# A nanobody at the surface of an excisionase-family protein

A valine in one of the target's loops sits where the nanobody's framework and its third complementarity-determining region (CDR3) meet. Around it lie other nonpolar side chains, exposed backbone and some charged helical residues. The target is a DNA binding domain-containing protein of the excisionase family, from Micrococcaceae, and the sequence may cover only one domain.

Target sequence: MTVAMSQEVQGILSKATVTVEELAKVLVIGRRQAYEAVNRGDIPSIRLGHRILISTRVVNQILDAGTVPNQAA

Starting nanobody (VHH), 118 residues: EVQLVESGGGLVQPGRSLTLSCAASGFAADKFRTGWYRQAPGKQRELVAAILGHMLFYADSVKGRFTISRDNAKNSIYLQMNSLRPEDTALYYCAAIMKRDGINGEYWGQGTQVTVSS

Predicted structure:
Amino acid sequence: MTVAMSQEVQGILSKATVTVEELAKVLVIGRRQAYEAVNRGDIPSIRLGHRILISTRVVNQILDAGTVPNQAA
Amino acid sequence: EVQLVESGGGLVQPGRSLTLSCAASGFAADKFRTGWYRQAPGKQRELVAAILGHMLFYADSVKGRFTISRDNAKNSIYLQMNSLRPEDTALYYCAAIMKRDGINGEYWGQGTQVTVSS
Repeated sequence: MTVAMSQEVQGILSKATVTVEELAKVLVIGRRQAYEAVNRGDIPSIRLGHRILISTRVVNQILDAGTVPNQAA
Repeated sequence: EVQLVESGGGLVQPGRSLTLSCAASGFAADKFRTGWYRQAPGKQRELVAAILGHMLFYADSVKGRFTISRDNAKNSIYLQMNSLRPEDTALYYCAAIMKRDGINGEYWGQGTQVTVSS
């Protein structure tokens, strides 16, 4: 079964930042795995109180190059 | 034109190993973000393992037992499953995330059945 990304995921990527749950949806990983990657520092994030936000620029770099920022290709 | 074809499933006894393969076509392996997912009867589909660039992701239930890998020359992704348990029984899917015509998409295979039973 082959399926293009949902309108929900496309809408998520149009924003300046995404939540960890939205990151998990876009990368098609589990919520726990997304939190682990963010908490380990593998994916750069910004903390605003109780919220963790990831720049869409970072997400697009992962999707386009398969790398996180500041790592060699 | 994008296709993902899983193979390597079967019936095995607990404690044994299997290697699943996912042959990709219609896109270059060095550019794709891929993962293995599974769905057991009556359950929602869940992540098993994923490769996103240099990052590797594993579900807690398979860490230390399963290994995901990629062979760019063969445009293929593999899942080595060791120490299999009855709860690993599921339909296993290969999936890829890629941008196509400016739109990000999810592409899924049809799945290969893994059954772990005495």

Every structure and every effect on binding described here is computed rather than measured. Residues are numbered sequentially along each chain, not by an antibody scheme. Mutations are always in the binder, and each round is built on and compared with the best design so far.

## The CDR loops and the target's backbone

In round 1, the predicted change in binding for lysine 99 to glutamate is a large decrease. Lys99, in CDR3, forms a salt bridge with the target's Asp64. Glutamate would set one negative charge against another, a plausible cause, although the variant has no reliable pose to confirm it. Lysine stays.

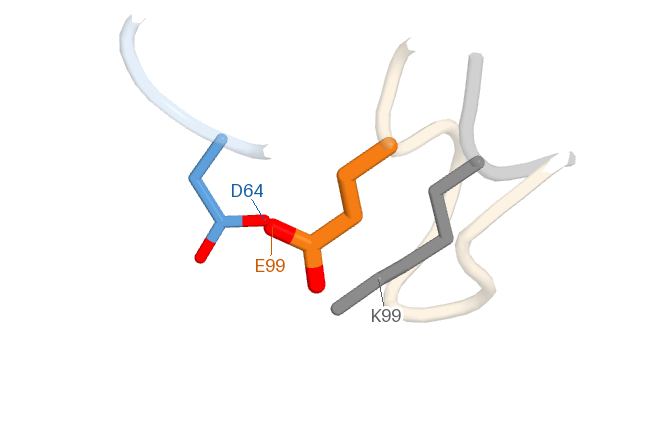
Lysine 99 to glutamate beside target Asp64, with the old side chain in gray, the new one in orange and the target in blue. Here and below, any dashes link polar atoms that lie close in one sampled model; the text goes by what most predictions agree on, which may be fewer bonds.

With arginine 33 to threonine and glutamate 106 to tyrosine in round 2, predicted binding holds steady. In CDR1, Arg33 rests against target Leu63 and hydrogen-bonds to its backbone, whereas threonine only grazes target Ile62. In CDR3, Tyr106 keeps glutamate's contacts with the target's Val3 and Val28, reaches its Met5 and bonds to the backbone of its Val26. A loss and a gain may cancel, but the pairing hides their separate effects. Neither is kept.

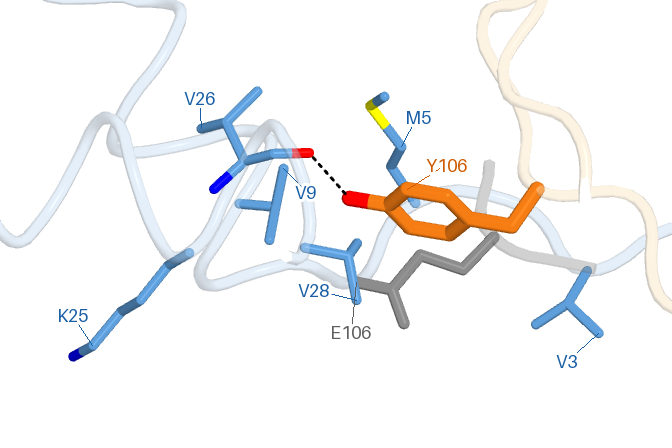
Glutamate 106 to tyrosine, with target Val3, Met5, Val26 and Val28.

With phenylalanine 57 to tryptophan and isoleucine 97 to valine in place for round 3, modelled binding stays level. In CDR2, tryptophan covers target Ile29, Gln33 and Ala37 as phenylalanine does, adding a hydrogen bond to the Gln33 backbone. In CDR3, the shorter valine still touches target Val28 but loses Met5 and Leu27. Neither mutation is carried forward.

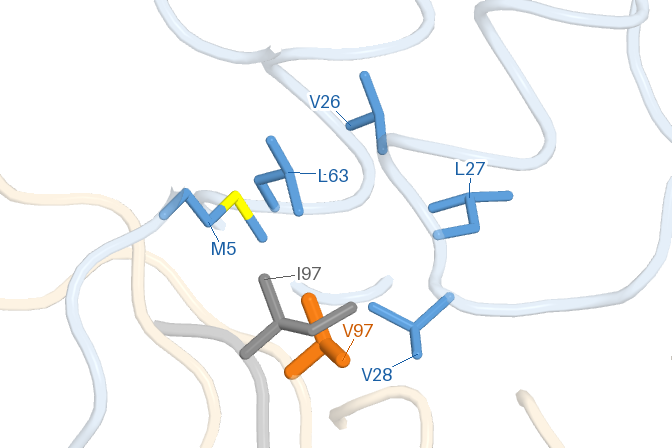
Isoleucine 97 to valine, with target Met5, Leu27 and Val28.

## The side chains of CDR2 and CDR3

Round 4, methionine 55 to phenylalanine, weakens predicted affinity for the target. Met55, in CDR2, lies against the target's Asp42, Ile43 and Val68. A rigid ring may follow that surface less well than a flexible chain, though the variant's placement is uncertain. Methionine remains.

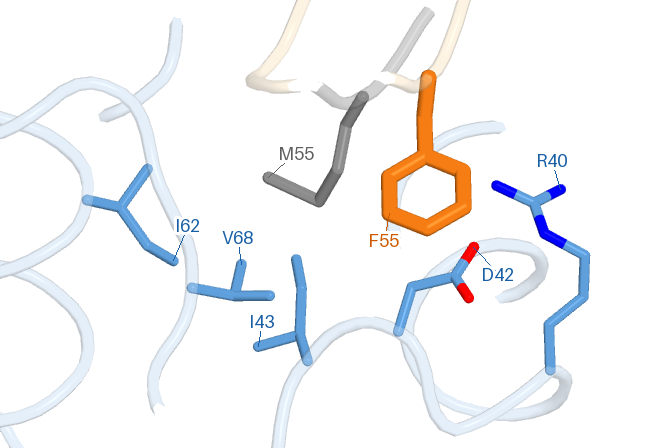
Methionine 55 to phenylalanine, with target Asp42, Ile43 and Val68.

Round 5 changes phenylalanine 57 to glutamine, and the computed verdict is strongly destabilizing for binding. The mutation removes the ring that covers target Ile29, Gln33 and Ala37. No dependable pose emerges, but a polar amide is presumably a poor partner for this largely nonpolar patch. Phenylalanine stays.

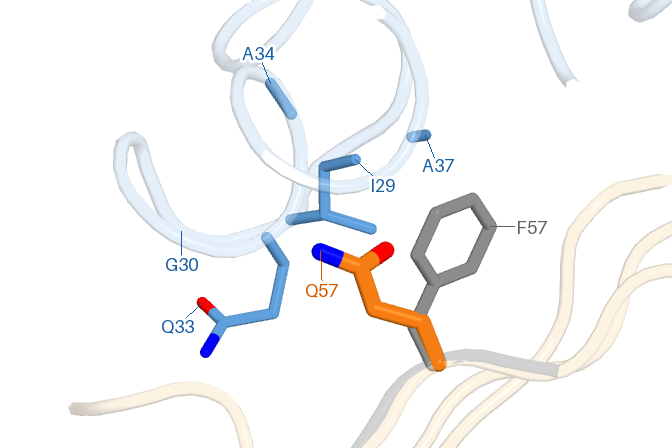
Phenylalanine 57 to glutamine, laid onto the earlier design's pose, with target Ile29, Gln33 and Ala37.

For round 6, consider phenylalanine 57 to histidine together with lysine 99 to histidine. The pair is predicted to hurt binding badly and is dropped. Histidine is more polar than phenylalanine and, being mostly uncharged, is a weak substitute for lysine opposite target Asp64. Either mutation could be responsible, and the new contacts are unresolved.

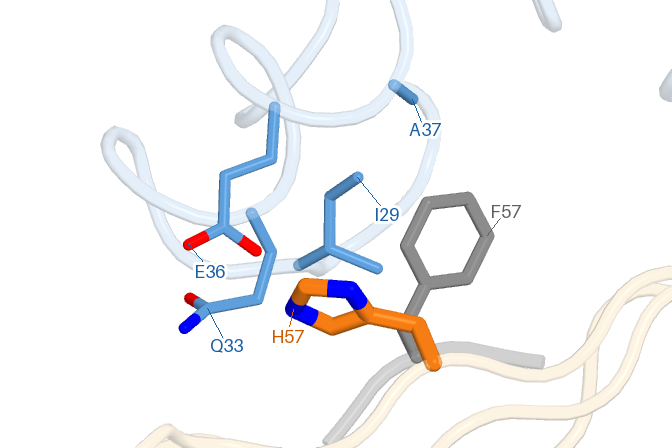
Phenylalanine 57 to histidine, laid onto the earlier design's pose, with target Ile29, Gln33, Glu36 and Ala37.

In round 7, the expected change in binding for asparagine 104 to aspartate is a decrease. Asn104, in CDR3, sits against the target's Met5 and Leu13. Aspartate has nearly the same shape, so the likely cost is a charge drawn out of water and placed beside nonpolar groups. The variant cannot be positioned with confidence and is set aside.

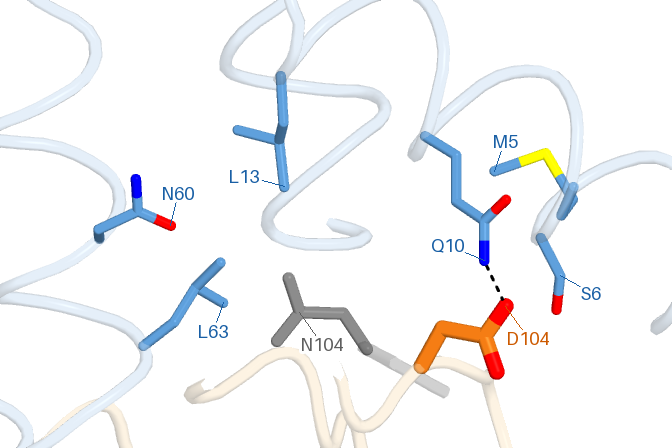
Asparagine 104 to aspartate, with target Met5, Leu13 and Leu63.

With methionine 55 to phenylalanine and phenylalanine 57 to alanine in round 8, predicted binding weakens. Alanine probably leaves target Ile29 and Ala37 uncovered, though the pose is too uncertain to tell. Because the mutation at 55 already lowers predicted binding alone, alanine's share is unknown. Both are discarded.

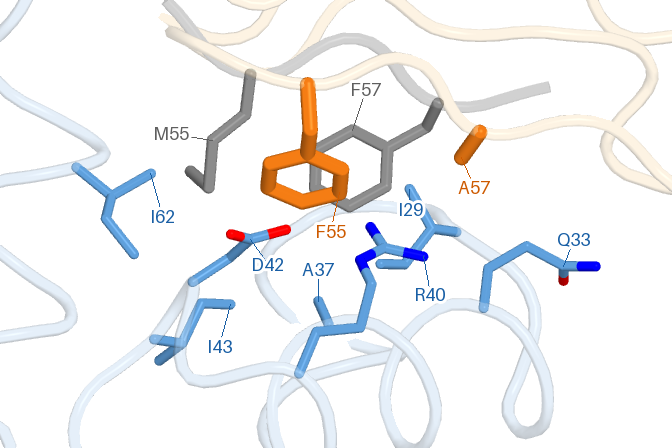
Methionine 55 to phenylalanine and phenylalanine 57 to alanine, with target Ile29, Gln33, Ala37, Asp42 and Ile43.

With lysine 99 to asparagine in place for round 9, modelled binding falls, and lysine is retained. A short, neutral amide cannot form the salt bridge to target Asp64, and no trustworthy pose shows what it does instead. The loss is smaller than with glutamate, which suggests that removing the charge costs less than reversing it.

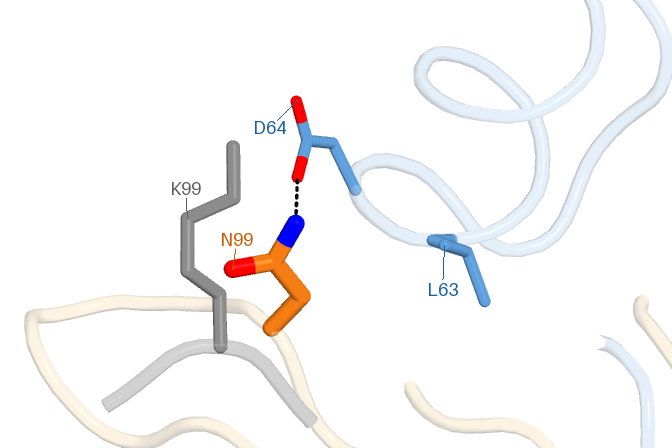
Lysine 99 to asparagine, with target Leu63 and Asp64.

Round 10, phenylalanine 57 to valine, lowers expected affinity and is not kept. Valine is nonpolar but probably too short to span target Ile29, Gln33 and Ala37. Its placement is unclear, yet it fares better than glutamine, suggesting that both size and nonpolar character count here.

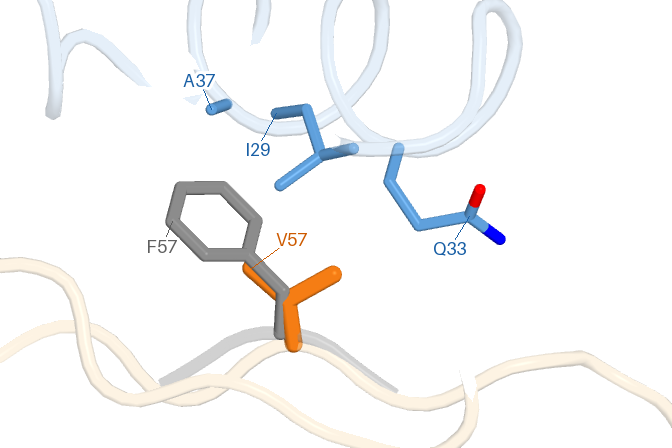
Phenylalanine 57 to valine, with target Ile29, Gln33 and Ala37.

Round 11 changes asparagine 104 to tyrosine, and the computed verdict is strongly stabilizing for binding. Where asparagine touches target Met5 and Leu13, tyrosine settles among the target's Val9, Leu13, Val26 and Leu63 and hydrogen-bonds to the Val26 backbone. A ring tipped with a hydroxyl appears to suit this nonpolar pocket with its backbone partner, as charged aspartate does not. Binder Lys99 also gains a hydrogen bond to target Asn60, and binder Glu106 a backbone bond to target Ala4. This becomes the best design so far.

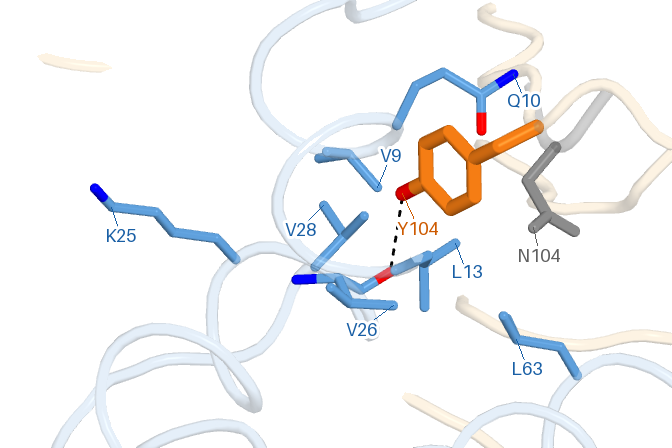
Asparagine 104 to tyrosine, with target Val9, Leu13, Val26 and Leu63.

## Around the target's Leu27 and Leu63

For round 12, take leucine 52 to aspartate. It is predicted to hurt binding severely. Leu52, in CDR2, leans on target Leu27, while aspartate only brushes target Ile62. Binder Ile97 also loses touch with target Leu27 and Leu63, so the charge seems to unsettle the wider nonpolar cluster. Leucine stays.

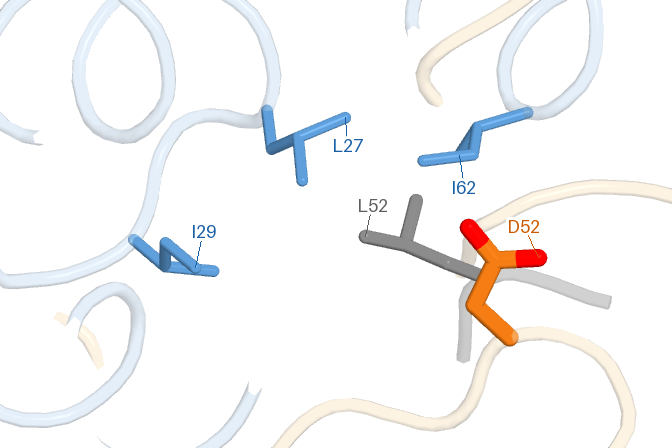
Leucine 52 to aspartate, with target Leu27, Ile29 and Ile62.

In round 13, the predicted change in binding for isoleucine 97 to leucine is a large decrease. Ile97 now contacts target Leu27, Val28 and Leu63, and leucine, which branches farther from the backbone, loses Val28. Other contacts come and go, including the loss of binder Leu47 against target Gln33. Shape probably matters, but these shifts do not fully explain so large a drop. Isoleucine is retained.

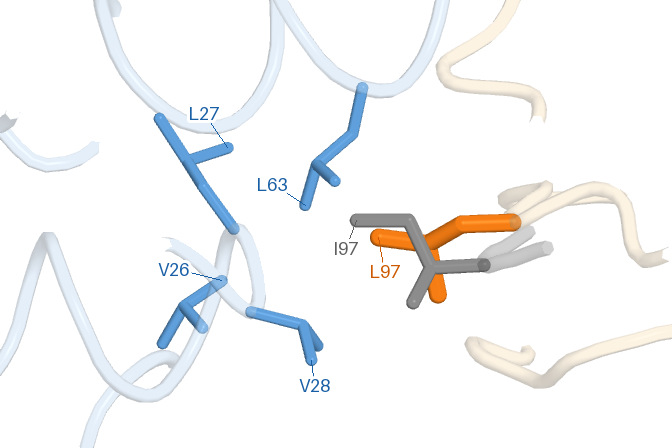
Isoleucine 97 to leucine, with target Leu27, Val28 and Leu63.

With arginine 33 to phenylalanine in round 14, predicted binding improves. Arg33 by now hydrogen-bonds to the target's backbone from Ile62 through Ala65. Phenylalanine gives that up and lies against target Leu27 and Ile29. Meanwhile binder Lys31 gains a backbone bond to target Gly66 and binder Phe32 meets target Leu63 and Asp64, although CDR2 loses some packing. Covering nonpolar surface may be worth more here than hydrogen bonds that water could also supply. Phe33 joins Tyr104 in the best design so far.

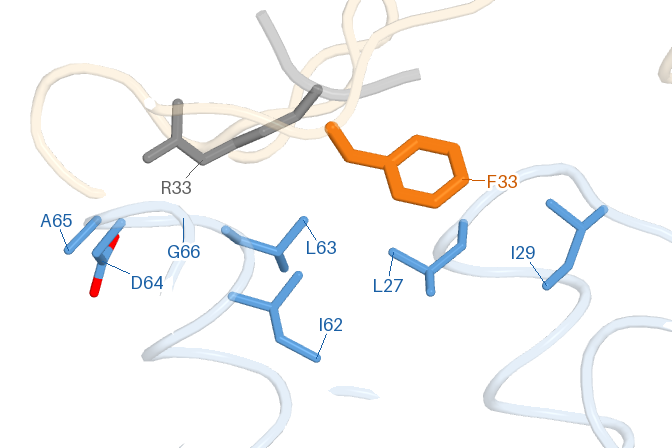
Arginine 33 to phenylalanine, with target Leu27, Ile29 and Ile62 through Gly66.

With lysine 99 to arginine in place for round 15, modelled binding stays level. In the current design, Lys99 hydrogen-bonds to target Asn60 and to the backbone of target Leu63, which it also rests against, but no longer pairs with target Asp64. Arginine keeps those contacts and restores the salt bridge without a clear benefit. Either long, positive side chain seems to serve, and lysine is kept.

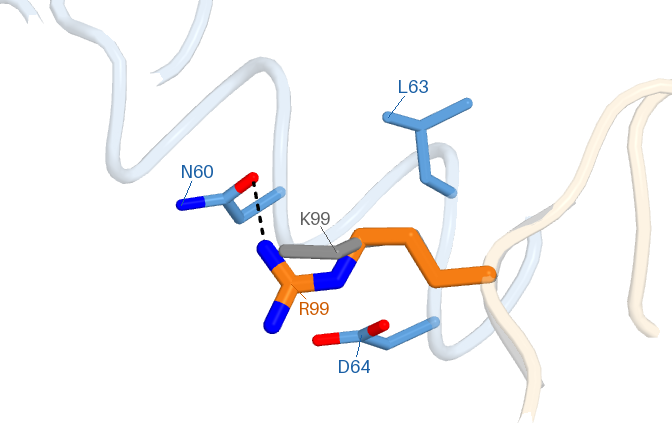
Lysine 99 to arginine, with target Asn60, Leu63 and Asp64.

Round 16, phenylalanine 32 to histidine with phenylalanine 33 to leucine, improves predicted affinity. In CDR1, His32 trades packing against target Leu63 and Asp64 for a hydrogen bond to the Leu63 backbone. Leu33 keeps target Leu27 but releases Ile29. Binder Met55 and Phe57 regain target Ile43 and Gln33, respectively, while some other contacts lapse. The smaller residues may let CDR2 seat better, but neither can be credited alone. Both are kept.

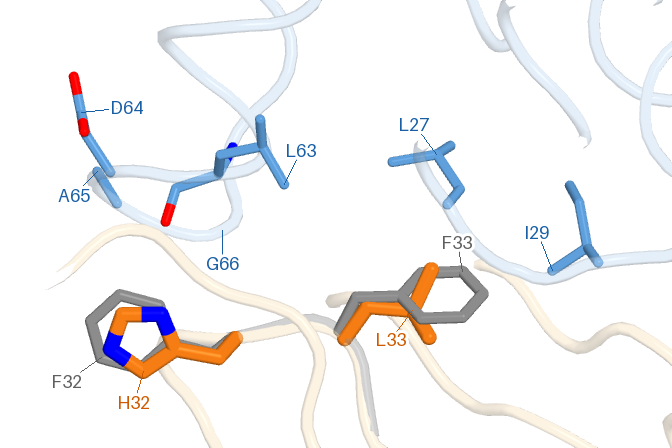
Phenylalanine 32 to histidine and phenylalanine 33 to leucine, with target Leu27, Ile29, Leu63 and Asp64.

## The whole interface

The best design overall comes from round 16 and differs from the start by His32, Leu33 and Tyr104. Its interface is modelled with confidence, and its predicted binding ranks far above that of the starting design.

Final sequence: EVQLVESGGGLVQPGRSLTLSCAASGFAADKHLTGWYRQAPGKQRELVAAILGHMLFYADSVKGRFTISRDNAKNSIYLQMNSLRPEDTALYYCAAIMKRDGIYGEYWGQGTQVTVSS

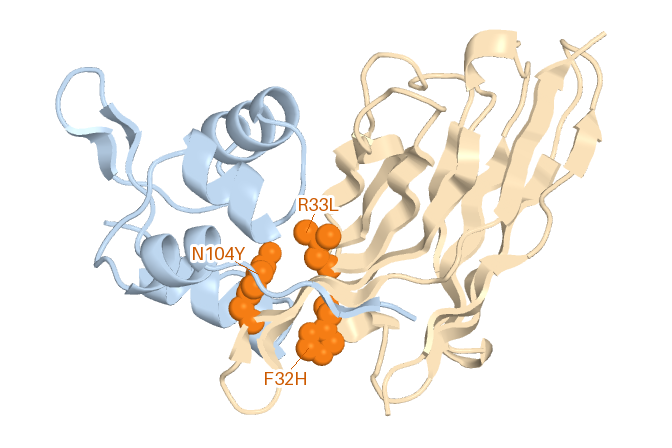
The final complex, with the target in pale blue, the binder in pale orange and the side chains that differ from the start as orange spheres.

The predictions favor a binder that covers the target's Leu27, Val28 and Ile29 with well-fitted nonpolar side chains: isoleucine at 97, leucine or phenylalanine at 33, and a large aromatic ring at 57. Leucine at 52 and flexible methionine at 55 extend that cover toward target Ile62 and Ile43. The largest predicted gain comes from tyrosine at 104, which fills the pocket by target Val9 and Leu13 while bonding to backbone.

Around this core, the predictions favor lysine or arginine at 99, and histidine at 32 when paired with Leu33. The binder's framework adds Tyr37 against target Val28, and salt bridges from Asp60 and Lys63 to target Arg32 and Glu36, though no round tests these. The changes predicted to weaken binding, and so worth avoiding, are negative charge at 52, 99 or 104, a short neutral residue at 99, small or polar residues at 57, phenylalanine at 55 and even the seemingly mild leucine at 97.